Scientist: The target is RNA polymerase from Phytophthora megakarya, possibly just one domain of it.

Target sequence: MVRSLKTVYQVWQEWSVGIHGGPAVRNLEEIHGSLWCNTSADKRFFFRRRKIIDHIIATAQAQCISHEQAICALETHRAKNKLTLNALSGSLKRST

Starting nanobody, numbered sequentially along the chain: QVQLVESGGGLVQAGGSLKVSCAASGRTSNILSMAWFRQAPGKEREFVSGINYLGDTDYADSVKGRFTISRDNTKNTVSLQMDSLKPEDTAVYYCAATTLFLRLRRLLKYADYWGQGTQVTVSS

Predicted starting complex, target first:
Amino acid sequence: MVRSLKTVYQVWQEWSVGIHGGPAVRNLEEIHGSLWCNTSADKRFFFRRRKIIDHIIATAQAQCISHEQAICALETHRAKNKLTLNALSGSLKRST
Amino acid sequence: QVQLVESGGGLVQAGGSLKVSCAASGRTSNILSMAWFRQAPGKEREFVSGINYLGDTDYADSVKGRFTISRDNTKNTVSLQMDSLKPEDTAVYYCAATTLFLRLRRLLKYADYWGQGTQVTVSS
Repeated sequence: MVRSLKTVYQVWQEWSVGIHGGPAVRNLEEIHGSLWCNTSADKRFFFRRRKIIDHIIATAQAQCISHEQAICALETHRAKNKLTLNALSGSLKRST
Repeated sequence: QVQLVESGGGLVQAGGSLKVSCAASGRTSNILSMAWFRQAPGKEREFVSGINYLGDTDYADSVKGRFTISRDNTKNTVSLQMDSLKPEDTAVYYCAATTLFLRLRRLLKYADYWGQGTQVTVSS
């Protein structure tokens, strides 16, 4: 996972198709579950990114909109409030 | 846009009960979280209770066990049943809503919509 990402769009791109020549993170989760994260720091970092992904999926389903529309709405909220990705993740409800 | 209108406030004796309601109108299908906040004279606005579209609820410690939040999606209404009322519950009660699945207490900072408030007065 790329730690220098700044936007919700980039987080979704890494998840869905991969970024910087890396694999799609969703494929790593499907094949390996949590085993592809080797350190507790990597697991905590992934957990924060996963909250953003889960929020996009849940919002799209609840509002009957596309993932792109849900991404736009969440990124608009992030940018308006000048939130880092970590701060954004901290403001979101937990995934369960 | 969404408009929130609170109702059901009033004067009640200590130990009594009151129900406040928040009706949402407009593009309400986008609302994913709603919460009640209150503000007494000279105090900061504080979280009371919240509920989201998935049915998750949260309560401030000071009201837990006495207040019950509920949602009626068919009427786009969130209600707060307030039992065992105390004089310290006297405040203006505000409804807040957001189009995100935020932690419910975070609506204080990040809510997209606020109602005008309804006065609840608990006499001793």

Colleague: All the structures and binding outcomes here come from computation rather than measurement.

Scientist: So if I introduce L54D into the binder's CDR2, does predicted binding go down?

Colleague: No, it goes up. Leu54 only grazes the target's Lys93, whereas Asp54 forms a salt bridge with it, and the binder's Asn52 now rests against that lysine too. A carboxylate probably suits this positively charged loop residue better than a hydrocarbon does. This becomes the working design.

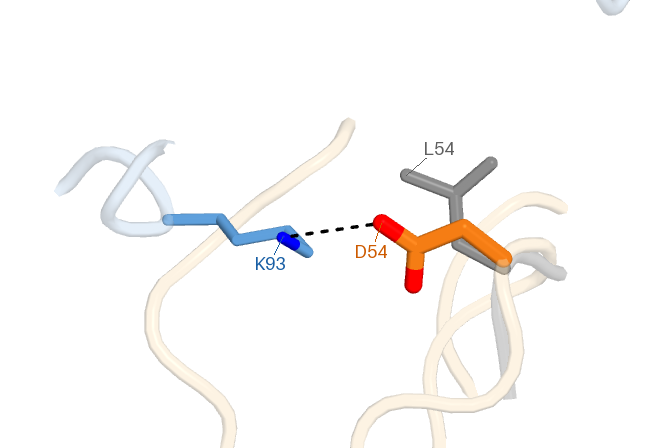
L54D beside the target's Lys93, with the old side chain in gray, the new one in orange and target residues in blue. Dashes in these pictures mark polar contacts in a single prediction; the text goes by what most predictions agree on, which may be fewer bonds.

Scientist: Does the L100A variant, in CDR3, outperform the working design?

Colleague: No, it is predicted to underperform badly. Leu100 lies against the target's helical residues His55 and His77, and with alanine no reliable bound arrangement emerges. A methyl group is presumably too short to fill that space. Leucine stays.

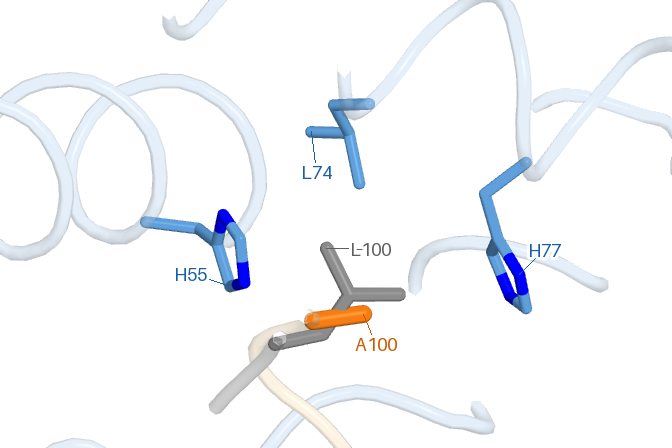
L100A laid onto the earlier design's pose, with the target's His55, Leu74 and His77.

Scientist: Which direction does predicted binding move with N52H/F101I?

Colleague: Upward. In CDR2, His52 leans on the target's Lys93 as asparagine did. In CDR3, Ile101 keeps phenylalanine's backbone hydrogen bonds to the target's His55 and Lys93, and its packing against Ala58 and Lys93. It gives up Thr59 and Ala62 but now packs against His55. The binder's Arg103 also gains a hydrogen bond to the target's Leu92 backbone. The branched side chain may seat CDR3 better, though I can't divide the credit between the replacements. Both enter the working design.

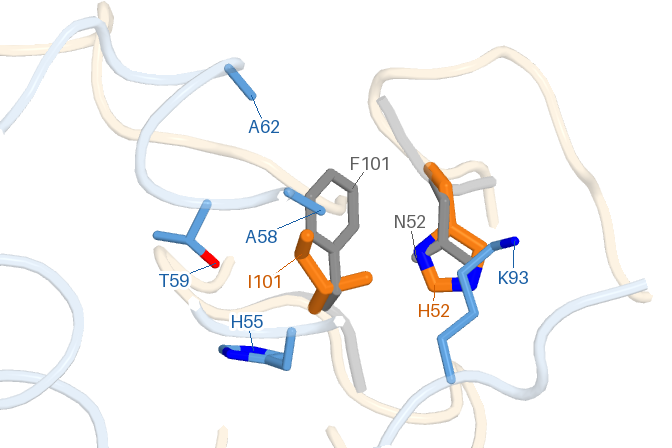
N52H/F101I with the target's His55, Ala58, Thr59, Ala62 and Lys93.

Scientist: Would N30W/H52D leave the binder holding the target any differently?

Colleague: Yes, more weakly, by prediction. In CDR1, Trp30 preserves asparagine's backbone hydrogen bond and packing with the target's Gln63, and also reaches Ile65. Asp52 adds a salt bridge to the target's Lys93. The binder's Leu32 loses touch with the target's Thr59, but the contacts otherwise look richer and don't readily explain the decline. Neither replacement is kept.

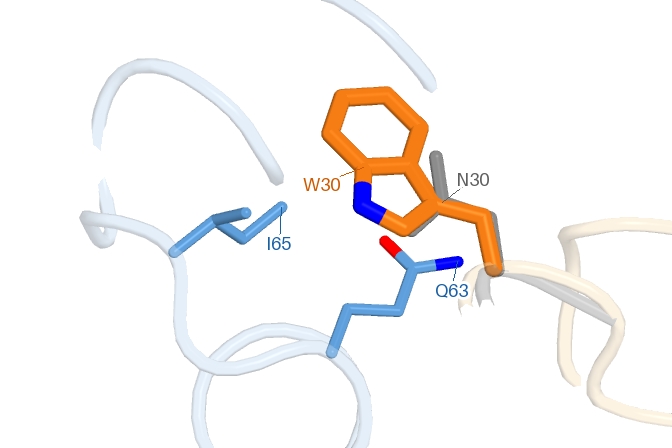
N30W with the target's Gln63 and Ile65.

Scientist: If I introduce R103Q in CDR3, does predicted binding drop?

Colleague: No, it holds steady. Arg103 hydrogen-bonds to the backbone of the target's Gly90 and Leu92, pairs backbone to backbone with Ser91, and packs against Ser91 and Arg94. It also puts positive charge near the target's Lys51 and Arg94. Glutamine keeps those hydrogen bonds and removes the charge, but loses the Arg94 packing. The charge itself seems to matter little, and the working design retains arginine.

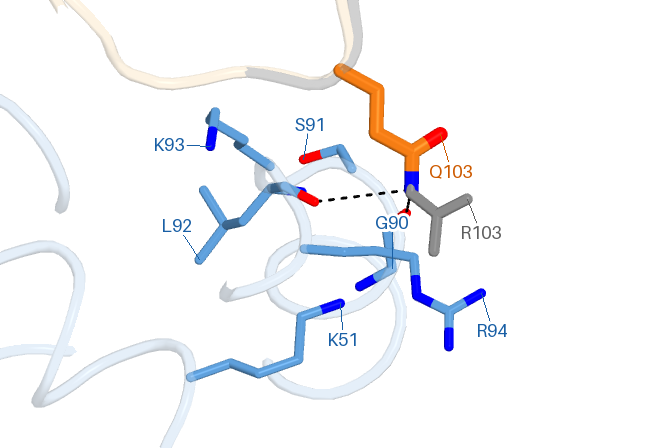
R103Q with the target's Lys51 and Gly90 through Arg94.

Scientist: Does H52D/R103G outperform the working design?

Colleague: No, it is expected to fall far short. Asp52 again forms a salt bridge with the target's Lys93, while Gly103 retains only the backbone bond to Ser91. The binder's Arg106 picks up contacts with the target's Gly90 and Ser91, and Leu32 again loses Thr59. Glycine may make CDR3 too flexible, but Asp52 could share the blame. Both are dropped.

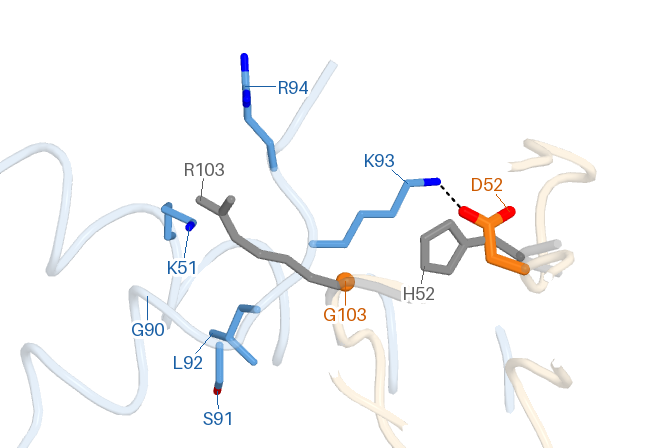
H52D/R103G with the target's Lys51 and Gly90 through Arg94.

Scientist: Which way does R103F move predicted binding?

Colleague: Sharply downward. No dependable complex is modelled, so I have no new contacts to compare with arginine's. A rigid aromatic ring may fit poorly along the target's Gly90 to Arg94 stretch, where the flexible arginine and glutamine both fit. The working design is unchanged.

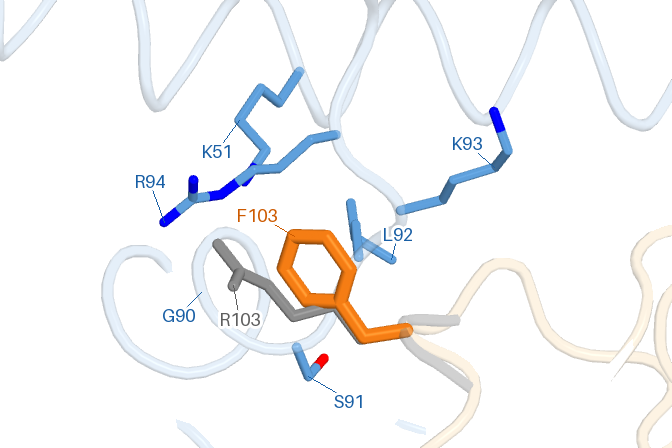
R103F laid onto the earlier design's pose, with the target's Lys51 and Gly90 through Arg94.

Scientist: Would D54N/R103L make the binder bind any differently?

Colleague: No, essentially no differently in the prediction. Asn54 gives up the salt bridge and only brushes the target's Lys93. Leu103 loses the hydrogen bonds to Gly90 and Leu92, but keeps the backbone pairing with Ser91 and nestles against Ser91, Leu92 and Lys93. That packing may offset the lost polar contacts, or those contacts may be dispensable. The pair isn't carried forward.

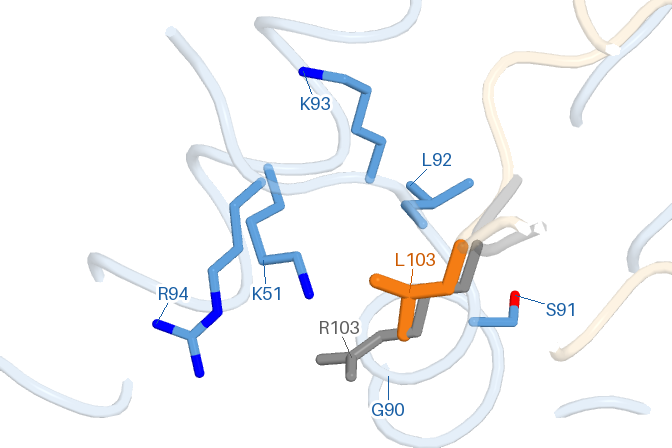
R103L with the target's Lys51 and Gly90 through Arg94.

Scientist: So if I introduce D54Y/I101V, does predicted binding go down?

Colleague: Yes, it drops steeply. Tyr54 scarcely meets the target's Lys93, and the salt bridge is gone. Val101, one carbon shorter than isoleucine, keeps its backbone bonds but no longer reaches the target's Ala58. The binder's Asp56 also stops packing against Lys93, and Arg103 loses its bond to Leu92. Either replacement could be loosening the fit, and neither is kept.

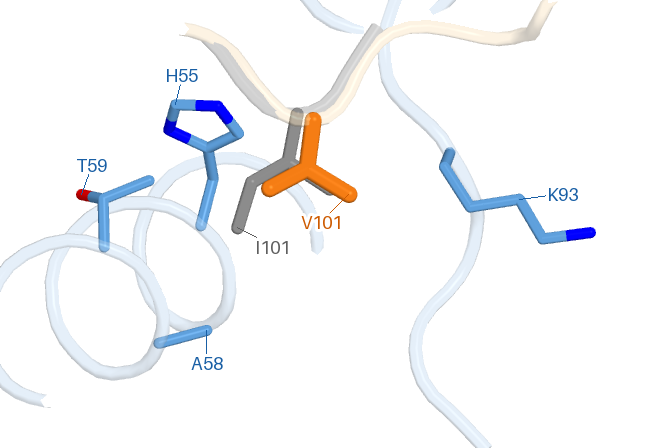
I101V with the target's His55, Ala58, Thr59 and Lys93.

Scientist: Does R103N outperform the working design?

Colleague: No, they are predicted to perform alike. Of arginine's contacts, Asn103 keeps only the backbone bond to the target's Ser91. Elsewhere, the binder's Leu32 gains the target's Ala62, and Tyr110 gains Ser91. This suggests arginine's long reach is optional. Since Gly103 kept the same lone bond, contacts at this position don't explain why the glycine pair fared so much worse. Arginine stays.

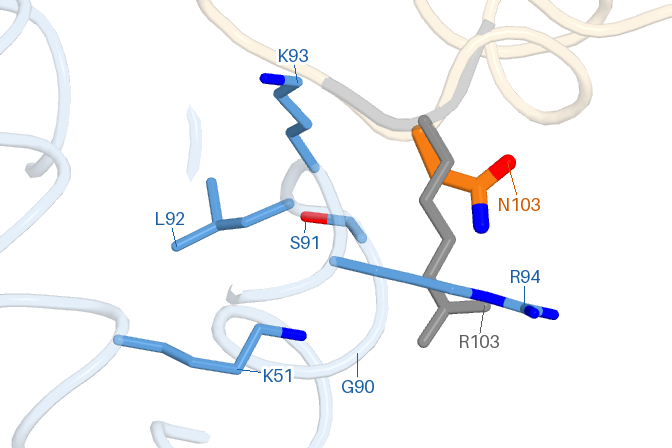
R103N with the target's Lys51 and Gly90 through Arg94.

Scientist: Which direction does predicted binding take with L100V?

Colleague: Downward, by a wide margin. Valine still touches the target's His55 and His77, and the binder's Leu102 gains Ser91. However, the binder's Asn30 and Leu32 lose packing against the target's Gln63 and Thr59 respectively, and Thr99 loses its backbone hydrogen bond to Gln63. I infer that a shorter side chain shifts how the binder sits on that helix. Together with the alanine result, this argues for leucine's length, so Leu100 remains.

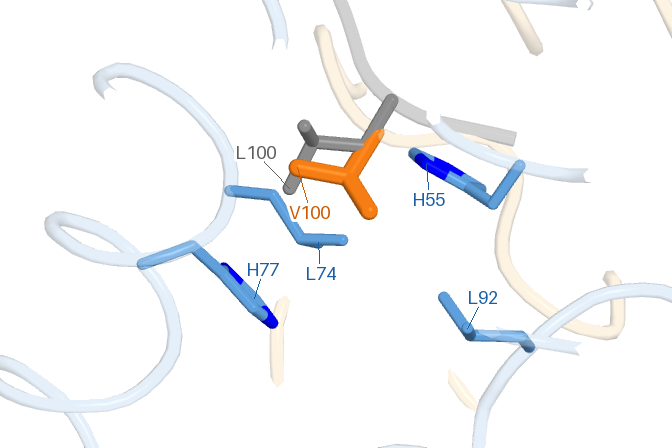
L100V with the target's His55, Leu74, His77 and Leu92.

Scientist: Would D56I/L102I change how well the binder holds on?

Colleague: Yes, it is predicted to hold far more weakly, with no credible bound arrangement. Asp56 in CDR2 packs against the target's Lys93 and forms a salt bridge that isoleucine cannot make. Leu102 in CDR3 only skims the target's His77 and Ser91 through Lys93, though branching nearer the backbone could reshape the loop. The trial can't separate these effects, and both replacements are discarded.

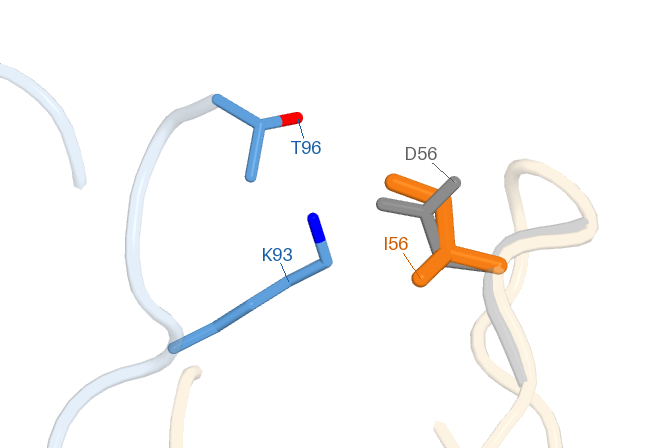
D56I laid onto the earlier design's pose, with the target's Lys93 and Thr96.

Scientist: If I introduce D54W, does predicted binding fall?

Colleague: Yes, it falls. Tryptophan packs against the target's Lys93 in place of the salt bridge. The binder's Asp56 loses both its packing and its own salt bridge with that lysine, and Arg103 loses its bond to the target's Leu92. Small, neutral Asn54 was tolerated alongside Leu103, so bulk disturbing the neighbors may matter as well as lost charge. Asp54 stays.

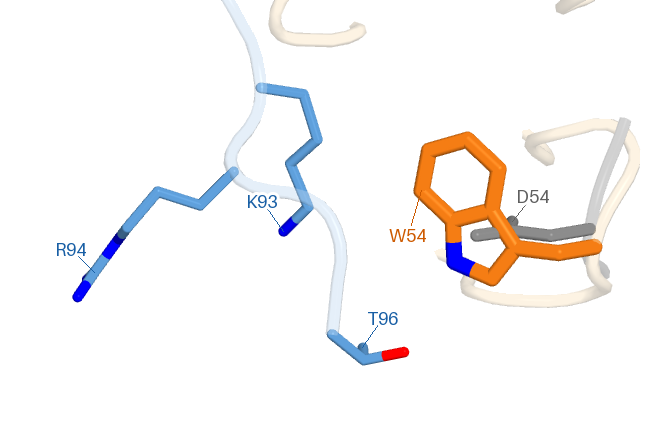
D54W with the target's Lys93, Arg94 and Thr96.

Scientist: Does H52D/L102R outperform the working design?

Colleague: No, it is predicted to do much worse, and no trustworthy complex emerges. The pair removes the histidine resting on the target's Lys93 and turns the lightly engaged Leu102 into a long, positive residue near that same lysine. Repulsion or crowding is plausible, but each pair containing Asp52 has lost ground, so I can't single out arginine. Neither is adopted.

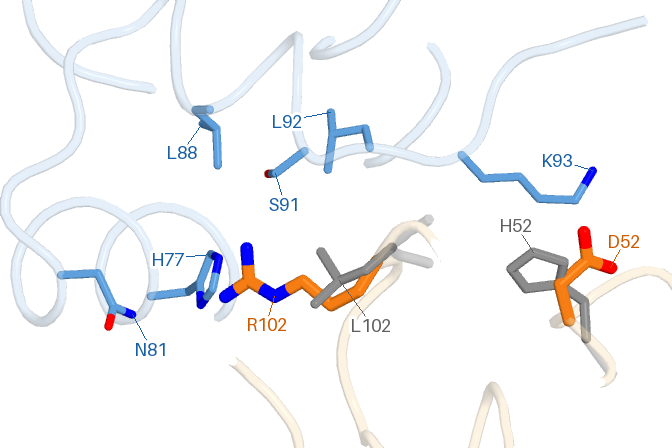
H52D/L102R laid onto the earlier design's pose, with the target's His77, Asn81, Leu88, Ser91, Leu92 and Lys93.

Scientist: Where does predicted binding go with D54W/R103N?

Colleague: Far downward, with no convincing bound arrangement. Separately, Trp54 was a plain loss and Asn103 was neutral. Both remove contacts with the target's Gly90 to Arg94 stretch, so perhaps arginine's extra bonds become important once CDR2's grip on Lys93 is disturbed. The working design stands.

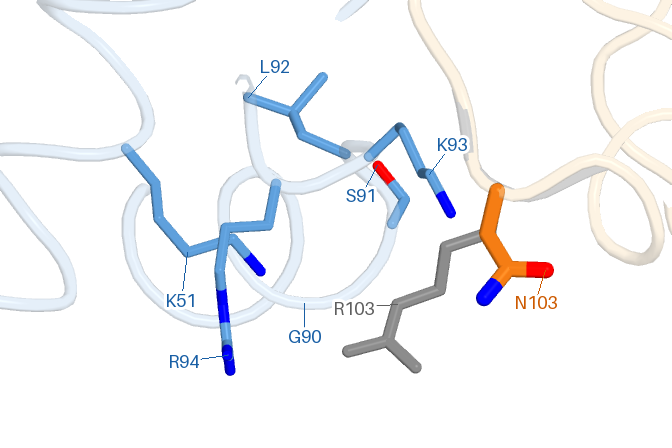
R103N with the target's Lys51 and Gly90 through Arg94.

Scientist: Would D56N/T99F leave the binder binding any differently?

Colleague: Yes, more weakly, according to the prediction. Asn56 still lies against the target's Lys93 but forms no salt bridge. In CDR3, Phe99 keeps threonine's backbone hydrogen bond to the target's Gln63 and gains nothing from its ring. Lost charge pairing is the visible difference, although phenylalanine's bulk could contribute. Neither is retained.

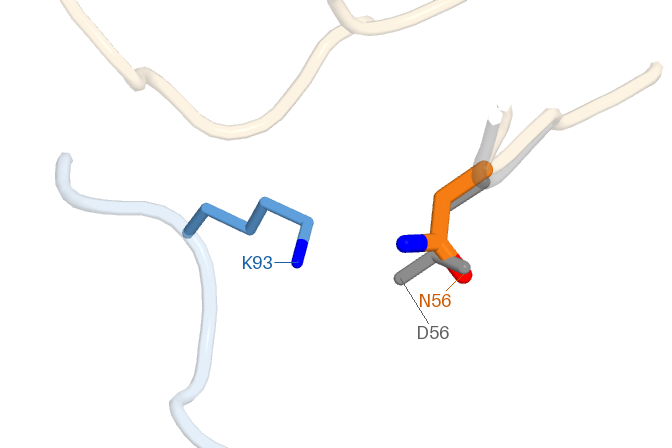
D56N with the target's Lys93.

Scientist: So if I introduce D54Y/R103E, does predicted binding go down?

Colleague: Yes, it drops. Tyr54 again forfeits the salt bridge to the target's Lys93, and the binder's Asp56 loses its packing there. Glu103 keeps the Ser91 backbone bond and touches Lys93, but loses the bonds to Gly90 and Leu92. An acid might seem suited to the target's nearby Lys51 and Arg94, yet it forms no salt bridge with either. Its own effect can't be separated from tyrosine's, and both are left out.

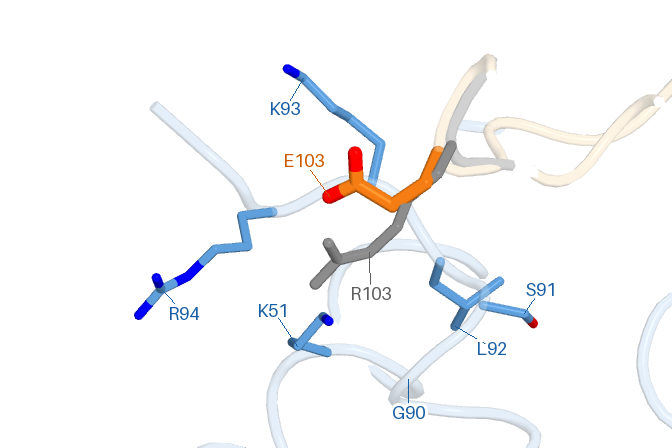
R103E with the target's Lys51 and Gly90 through Arg94.

Scientist: Which design comes out best overall?

Colleague: The one carrying N52H/L54D/F101I. It is predicted to bind far better than the starting nanobody, with moderate confidence in the modelled interface.

Final sequence: QVQLVESGGGLVQAGGSLKVSCAASGRTSNILSMAWFRQAPGKEREFVSGIHYDGDTDYADSVKGRFTISRDNTKNTVSLQMDSLKPEDTAVYYCAATTLILRLRRLLKYADYWGQGTQVTVSS

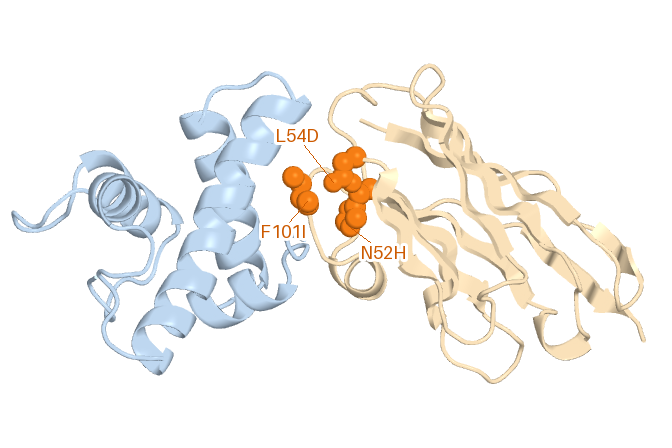
The whole final complex, with the target in pale blue, the binder in pale orange and the side chains that differ from the start as orange spheres.

Scientist: What does this target want from a binder?

Colleague: The predictions favor a hydrophobic fit against its helices and acidic partners for its Lys93. In CDR3, that means leucine at 100 against the target's His55 and His77, and isoleucine at 101 against His55, Ala58 and Lys93, with backbone hydrogen bonds holding the loop in place. In CDR2, they favor aspartates at 54 and 56 and histidine at 52, all around Lys93. The binder's Asn30, Leu32, Tyr53 and Thr99 line the target's Thr59 to Gln63 helix, while Tyr110 covers His77 and Asn81.

Position 103 pairs its backbone with the target's Ser91 and accepts arginine, glutamine or asparagine, and leucine at least alongside Asn54. The predictions disfavor phenylalanine there, shorter side chains at 100 and large aromatics at 54. Asp52, Val101, Gly103 and replacements at 56 or 102 also warrant caution, though they appeared only in pairs. An added salt bridge or contact did not by itself guarantee better predicted binding.